# A nanobody against a Barnesiella DUF721 protein

The surface this nanobody covers is mostly helical, a patch of hydrophobic side chains bordered by polar and charged ones. It belongs to a DUF721 domain-containing protein from Barnesiella, and the sequence shown may be just one domain of it.

Target: MQRKETQSIGDILDEILQTQKLDIGLDGARARQAWQETMGEVVAQYTEQLSYEKGTLIVTLTSAILRNELFMCRSQIIQKLNDKIGRQTIQNIIFK

Starting nanobody: QVQLVESGGGSVQAGGSLRLSCAASGNTSSLAVMGWFRQGPGKEREGVASIMLGGDLTYYTDSVKGRFTISQDNAKNTIYLQMNSLKPEDTAMYFCAGQGKTREPSFSLEAMDYWGRGTQVTVSS

Modelled complex:
Amino acid sequence: MQRKETQSIGDILDEILQTQKLDIGLDGARARQAWQETMGEVVAQYTEQLSYEKGTLIVTLTSAILRNELFMCRSQIIQKLNDKIGRQTIQNIIFK
Amino acid sequence: QVQLVESGGGSVQAGGSLRLSCAASGNTSSLAVMGWFRQGPGKEREGVASIMLGGDLTYYTDSVKGRFTISQDNAKNTIYLQMNSLKPEDTAMYFCAGQGKTREPSFSLEAMDYWGRGTQVTVSS
Repeated sequence: MQRKETQSIGDILDEILQTQKLDIGLDGARARQAWQETMGEVVAQYTEQLSYEKGTLIVTLTSAILRNELFMCRSQIIQKLNDKIGRQTIQNIIFK
Repeated sequence: QVQLVESGGGSVQAGGSLRLSCAASGNTSSLAVMGWFRQGPGKEREGVASIMLGGDLTYYTDSVKGRFTISQDNAKNTIYLQMNSLKPEDTAMYFCAGQGKTREPSFSLEAMDYWGRGTQVTVSS
């Protein structure tokens, strides 16, 4: 789509794109916050990285044992995180 | 050293409810996980419900999902098991267990460092 160079129309299009990017970032930030609030101190010590992409939360854990434990609880974790977020933001979790 | 004391067991008719409590004392700040295990007549001990202390993450065995709820009161160093819609197959000795922070958190029976004496739950038809 060609962006219009007129001040009002071009500014409106840029604002929409930035707003959509901010909405995607807010969903990721909400998911990250929900993870920290839900999992508590012990799991946080083993959580190396969190990323969120298109409904998928990607969690990098430093322990294979904990990874396996959390995988077995995956559907419950999704429900608890979405409850904290207040909407169905997370559809799936990948544990690495 | 941590001591775990269960209470709230008893007899109830099928469909009834019971609430178990487990109070932890001693070096309770060293605990990472607490949970409930049970052993029915002639059966091996199995996990029922467990919780990561200080968070909301829980585990439930399939046969109790939707009927049992584990919760914690960190100020009292106590966990609870609300058991609703009880069935005769829930009859067992229920044990409180805890895991210290010295290794990776796990809900498995083999990961538990501390055990209570148990409280009997009997569900009659």

Numbering is sequential along each chain, with no antibody scheme applied. At the start, the binder's CDR2 lies against target M39, V43 and I77, while CDR3 covers target V42, Y46, S63 and I65. The structures and every effect on binding are computational predictions, with nothing measured. Each variant is built on, and compared with, the template, meaning the leading design at that point.

1. A32G removes the CDR1 methyl group that rests on target V42. The predicted outcome is a wash, and the template stays. Glycine only grazes V42, while binder D56 and L57 pick up contacts with target K80 and C73, respectively. The methyl appears dispensable.

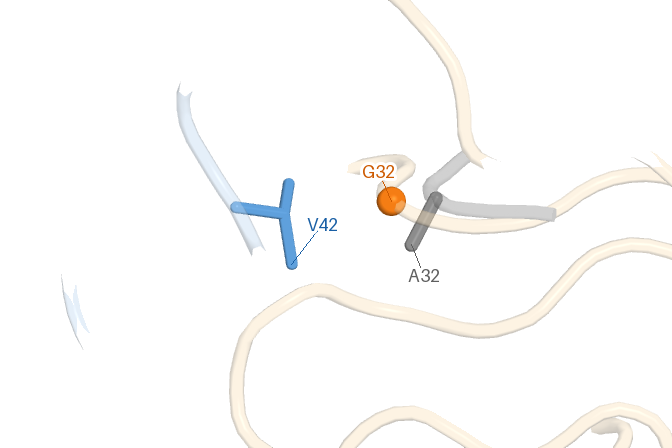
A32G beside target V42, with the old side chain gray, the new one orange and target residues blue, as in all close-ups. These views use one predicted model apiece and draw its polar contacts as dashes; the text counts only contacts that most of the models share.

2. G54V, Y59E and S106D come together. Binder G54 brushes target G40, Y59 has no consistent partner, and S106 skims target E69. Predicted binding is far weaker than the template's, and the edits are dropped. The model cannot place this variant reliably. An aspartate near E69 could be repelled, and valine could crowd G40, but neither edit is tested alone.

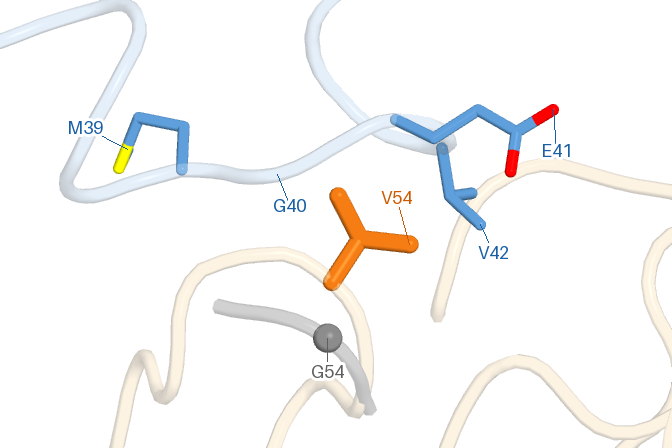
G54V laid onto the earlier design's pose, with target M39, G40, E41 and V42.

3. Y59F, S106T and F107L alter the unengaged tyrosine and two CDR3 residues that lightly touch target E69. This is probably a neutral change in modelled binding, so the template stands. Binder F59 remains unengaged, while T106, S108 and the backbone of L107 hydrogen-bond to E69. Such bonds may do little more than replace the glutamate's bonds to water.

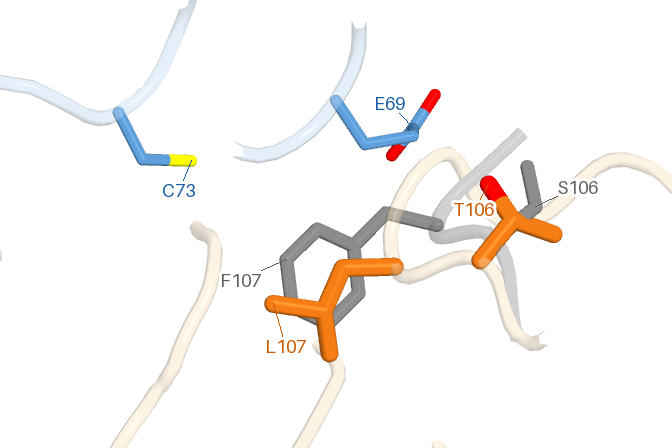
S106T and F107L with target E69 and C73.

4. T58L replaces a CDR2 threonine at the fringe of target Q76 and K80. Against the template the computed result is about even, and the edit is not kept. Binder L58 bonds to Q76 through its backbone, which needs no particular side chain. Binder D56 gains packing against K80 while L57 loses target M39, possibly an even trade.

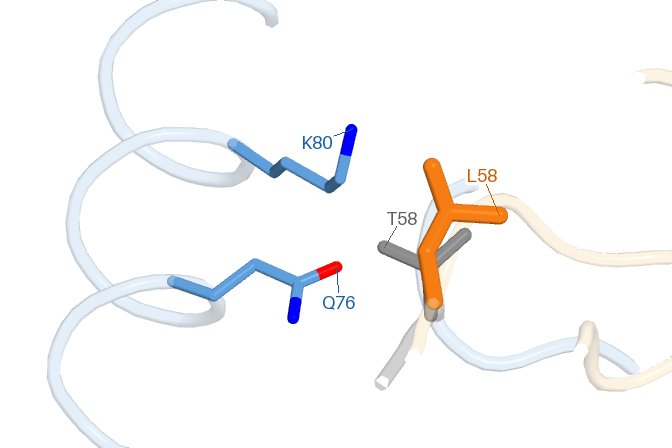
T58L with target Q76 and K80.

5. P105K replaces the CDR3 proline seated against target V42 and Y46. Binding is predicted to fall far below the template's, and the proline stays. No dependable docking emerges. Lysine probably costs both the loop's rigidity and a compact hydrophobic fit, and it brings a charge to a greasy spot.

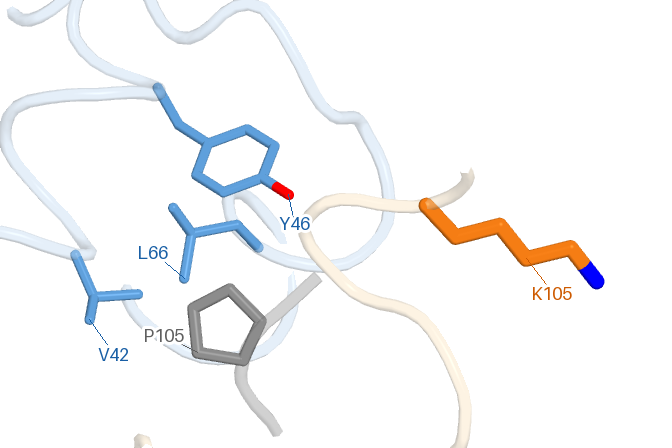
P105K laid onto the earlier design's pose, with target V42, Y46 and L66.

6. L57F, P105T and S108K change the leucine touching target M39 and I77, that same proline, and a serine with no regular contact. The variant is expected to be a much worse binder and is set aside. Its position on the target is uncertain. Given variant 5, losing the proline is a plausible cause, though the other edits may contribute.

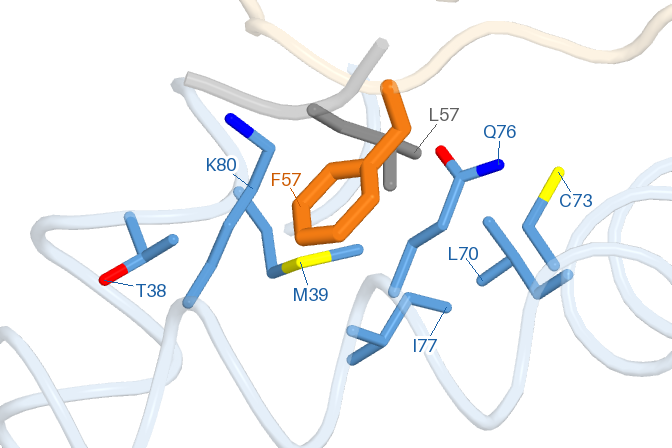
L57F with target T38, M39, L70, C73, Q76, I77 and K80.

7. A32V enlarges the alanine beside target V42. The predicted effect is negligible, leaving the template unchanged. Valine simply keeps the same contact. With glycine also tolerated, this position seems indifferent among small side chains.

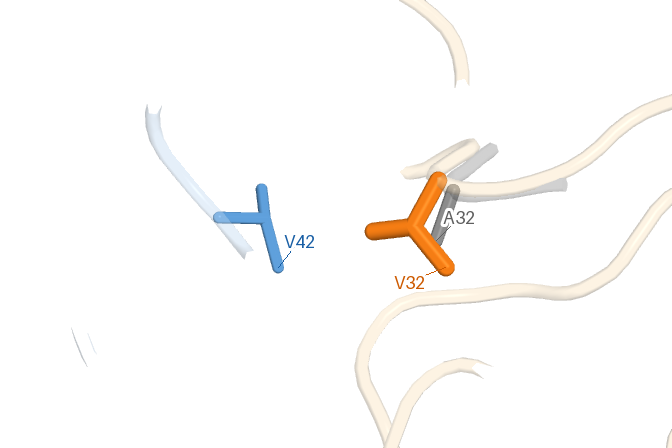
A32V with target V42.

8. L57I moves the branch point of the CDR2 side chain lying on target M39 and I77. Predicted binding is far stronger, and this variant becomes the template. Isoleucine keeps M39 and meets target C73 and K80 in place of I77, while binder M52 reaches target L70. Binder D56 gives up its backbone bond to target T38 and its salt bridge to target K84. The branched shape apparently seats CDR2 better, enough to outweigh those polar losses.

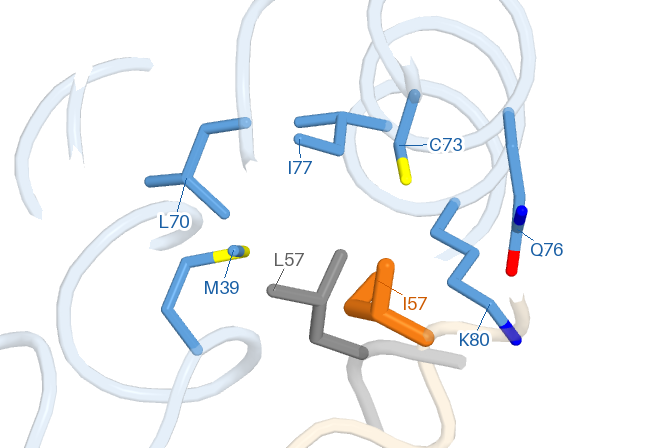
L57I with target M39, L70, C73, Q76, I77 and K80.

9. S106Y replaces a serine that, in the new template, touches and hydrogen-bonds to target E69. This is likely a much poorer binder by the prediction, and serine is retained. Tyrosine lies against target I65 and E69, but the hydrogen bond goes, as does the one from the binder's F107 backbone to E69. A new salt bridge from binder D56 to target K80 does not compensate. The ring probably displaces the loop in a way that the smaller threonine of variant 3 does not.

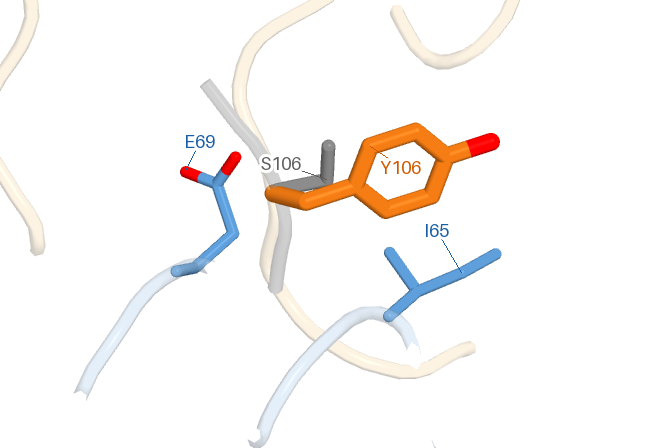
S106Y with target I65 and E69.

10. P105Y puts an aromatic ring in place of the proline, now nestled among target V42, Y46 and L66. The computed outcome is a heavy loss, and the edit is discarded. The model finds no convincing complex. Tyrosine fares like lysine, which suggests that proline's compact shape or backbone constraint matters beyond simply avoiding charge.

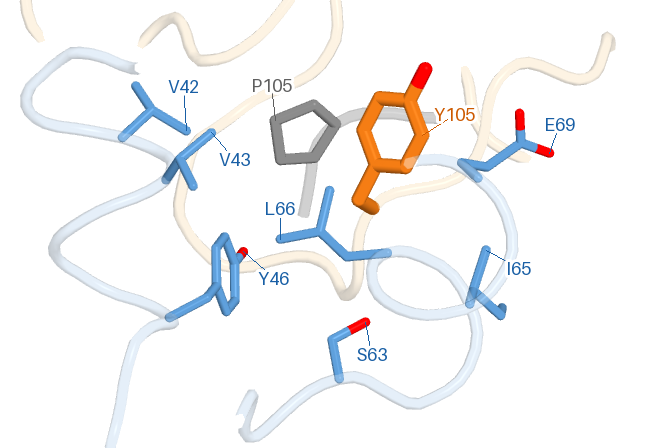
P105Y with target V42, V43, Y46, S63, I65, L66 and E69.

11. A32W, G54N and D56Q are combined. Binder A32 now only grazes target V42, G54 skirts target T38, M39 and G40, and D56 has a backbone bond to target K80. Modelled binding is much weaker, so the template holds. Tryptophan contacts V42 while binder K101 loses it, N54 brushes target G40 to V42, and Q56 keeps the backbone bond. Crowding around V42 is possible, as is a cost from losing the glycine or the charge.

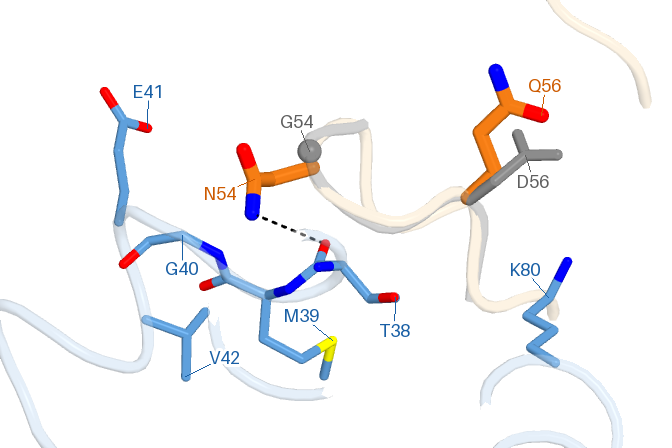
G54N and D56Q with target T38, M39, G40, E41, V42 and K80.

12. G55V, T58S and F107L come next. Binder G55 lightly touches target T38, M39 and K80, T58 hydrogen-bonds to target Q76, and F107 covers target E69 and C73. The prediction is for a far worse binder, and none is kept. Valine reaches M39, binder D56 forms a salt bridge with K80, and I57 gains target I77. However, S58 keeps only the backbone bond to Q76, and L107 loses C73 and the backbone bond to E69. Those losses, or strain from valine in a turn, could explain the result.

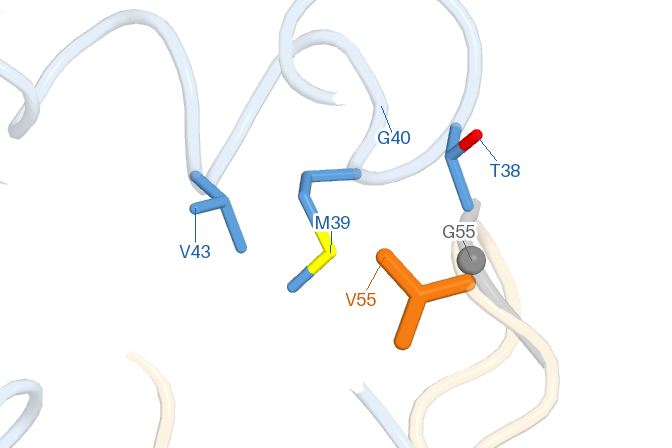
G55V with target T38, M39, G40 and V43.

13. G55A adds a methyl to the same glycine near target T38, M39 and K80. The predicted outcome is a gain, and this becomes the template. Alanine rests on M39, binder D56 forms the salt bridge with K80, and I57 adds target I77. The methyl probably fills a small gap. Variant 12 gains these same contacts, so its trouble likely lies in valine's bulk or in the accompanying edits.

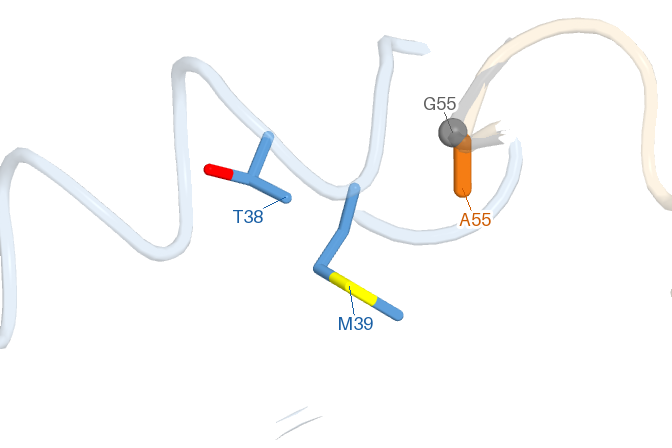
G55A with target T38 and M39.

14. R103P, E104P and F107L all fall in CDR3. Binder R103 skims target V42, Y46 and I65. Binder E104 lies across target Y46, S63, I65 and L66, with a backbone bond to Y46, and F107 covers target E69 and C73. Expected binding is far below the template's, which stays. P103 has no lasting contact, P104 keeps only packing with Y46 and S63, and L107 retains just its backbone bond to E69. Binder M52, T58 and P105 also lose contacts. Consecutive prolines may distort the loop, although the smaller residue at 107 could share the blame.

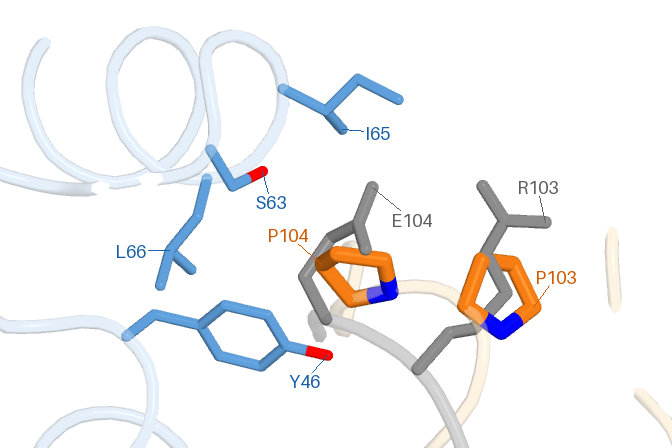
E104P and R103P with target Y46, S63, I65 and L66.

15. M52F, R103I and P105L replace the methionine on target L70, the lightly engaged arginine, and the proline on target V42 and L66. The model suggests a much worse binder, and the edits are left behind. F52 touches L66 and L70, L105 trades V42 for target Y46, and the binder's backbone at 102 and 103 bonds to Y46. Binder E104 leaves Y46 and L66 but bonds to target S63. The loop seems to rearrange unfavorably, consistent with the other proline replacements, though this edit is not isolated.

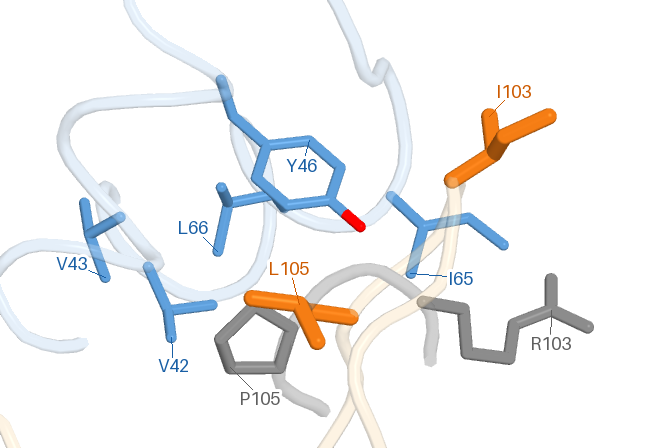
P105L and R103I with target V42, V43, Y46, I65 and L66.

16. V33I, T102G and F107W change two residues without stable target contacts and the phenylalanine over target E69 and C73. Against the template this is a predicted improvement, and all three edits go forward. Tryptophan keeps the old contacts, extends to target M72 and adds a hydrogen bond to the E69 backbone, plausibly from its indole NH. Binder E104 bonds to target S63 but loses its bond to target Y46 and its contact with L66. The larger ring is an appealing explanation, but I33 and G102, still out of contact, could help by shaping the loops.

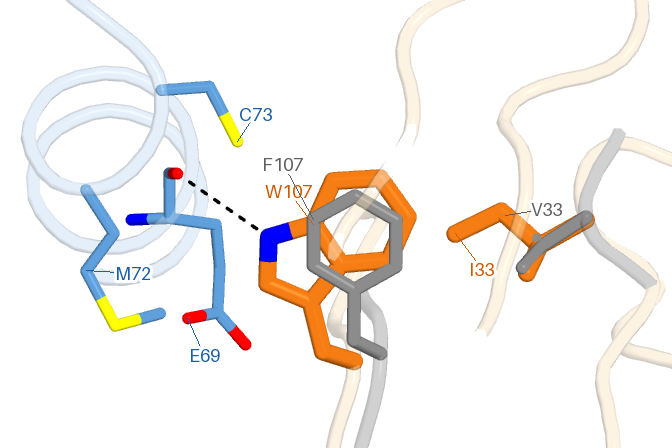
F107W and V33I with target E69, M72 and C73.

17. I57P, T58S and S108T alter the isoleucine spanning target M39, C73, I77 and K80, the threonine bonded to target Q76, and a serine at the edge of target E69. Predicted binding is much weaker, and the template is retained. Proline holds only M39, while S58 and T108 behave like their predecessors. Binder M52 shifts from target L70 to V43, and D56 moves onto target T38, losing its salt bridge to K80. Lost packing at 57 is the likeliest cause, though it is not tested separately.

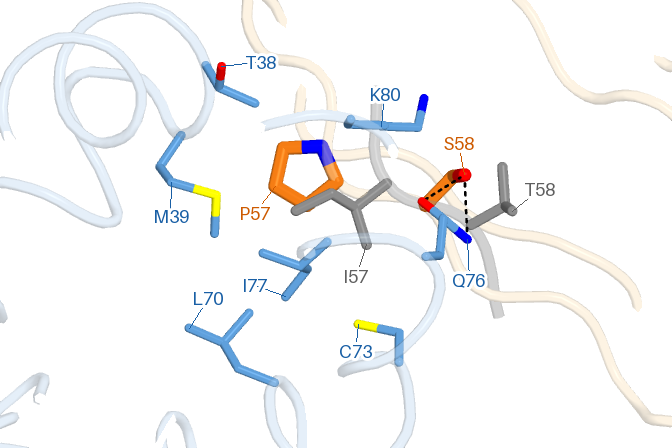
I57P and T58S with target T38, M39, L70, C73, Q76, I77 and K80.

The best design overall is variant 16, carrying V33I, G55A, L57I, T102G and F107W. It is predicted to bind far better than the starting nanobody, with a confidently modelled interface.

Final nanobody: QVQLVESGGGSVQAGGSLRLSCAASGNTSSLAIMGWFRQGPGKEREGVASIMLGADITYYTDSVKGRFTISQDNAKNTIYLQMNSLKPEDTAMYFCAGQGKGREPSWSLEAMDYWGRGTQVTVSS

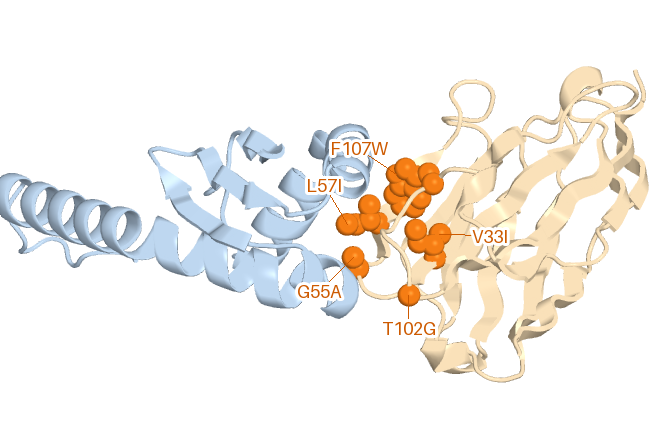
The final complex, with the target pale blue, the binder pale orange and side chains that differ from the start as orange spheres.

The predictions favor closely fitted hydrophobic side chains in CDR2: isoleucine at binder 57 against target M39, C73, I77 and K80, and alanine at 55 against M39. These are the gains traceable to single edits. Around them, binder M52 covers target L70, D56 pairs with target K80, and T58 bonds to target Q76.

In CDR3, they favor proline at 105 against target V42, Y46 and L66, with binder E104 alongside on target Y46, S63 and I65. A small hydroxyl side chain at 106 suits target E69. A large aromatic at 107 appears to suit target E69, M72 and C73, although tryptophan is only tested with other edits. Binder position 32 tolerates glycine, alanine or valine.

The predictions argue against replacing the binder's P105 or putting tyrosine at 106. More tentatively, since the evidence comes from combined edits, they disfavor proline at 57, 103 or 104, larger residues at 54, and a negative charge beside target E69.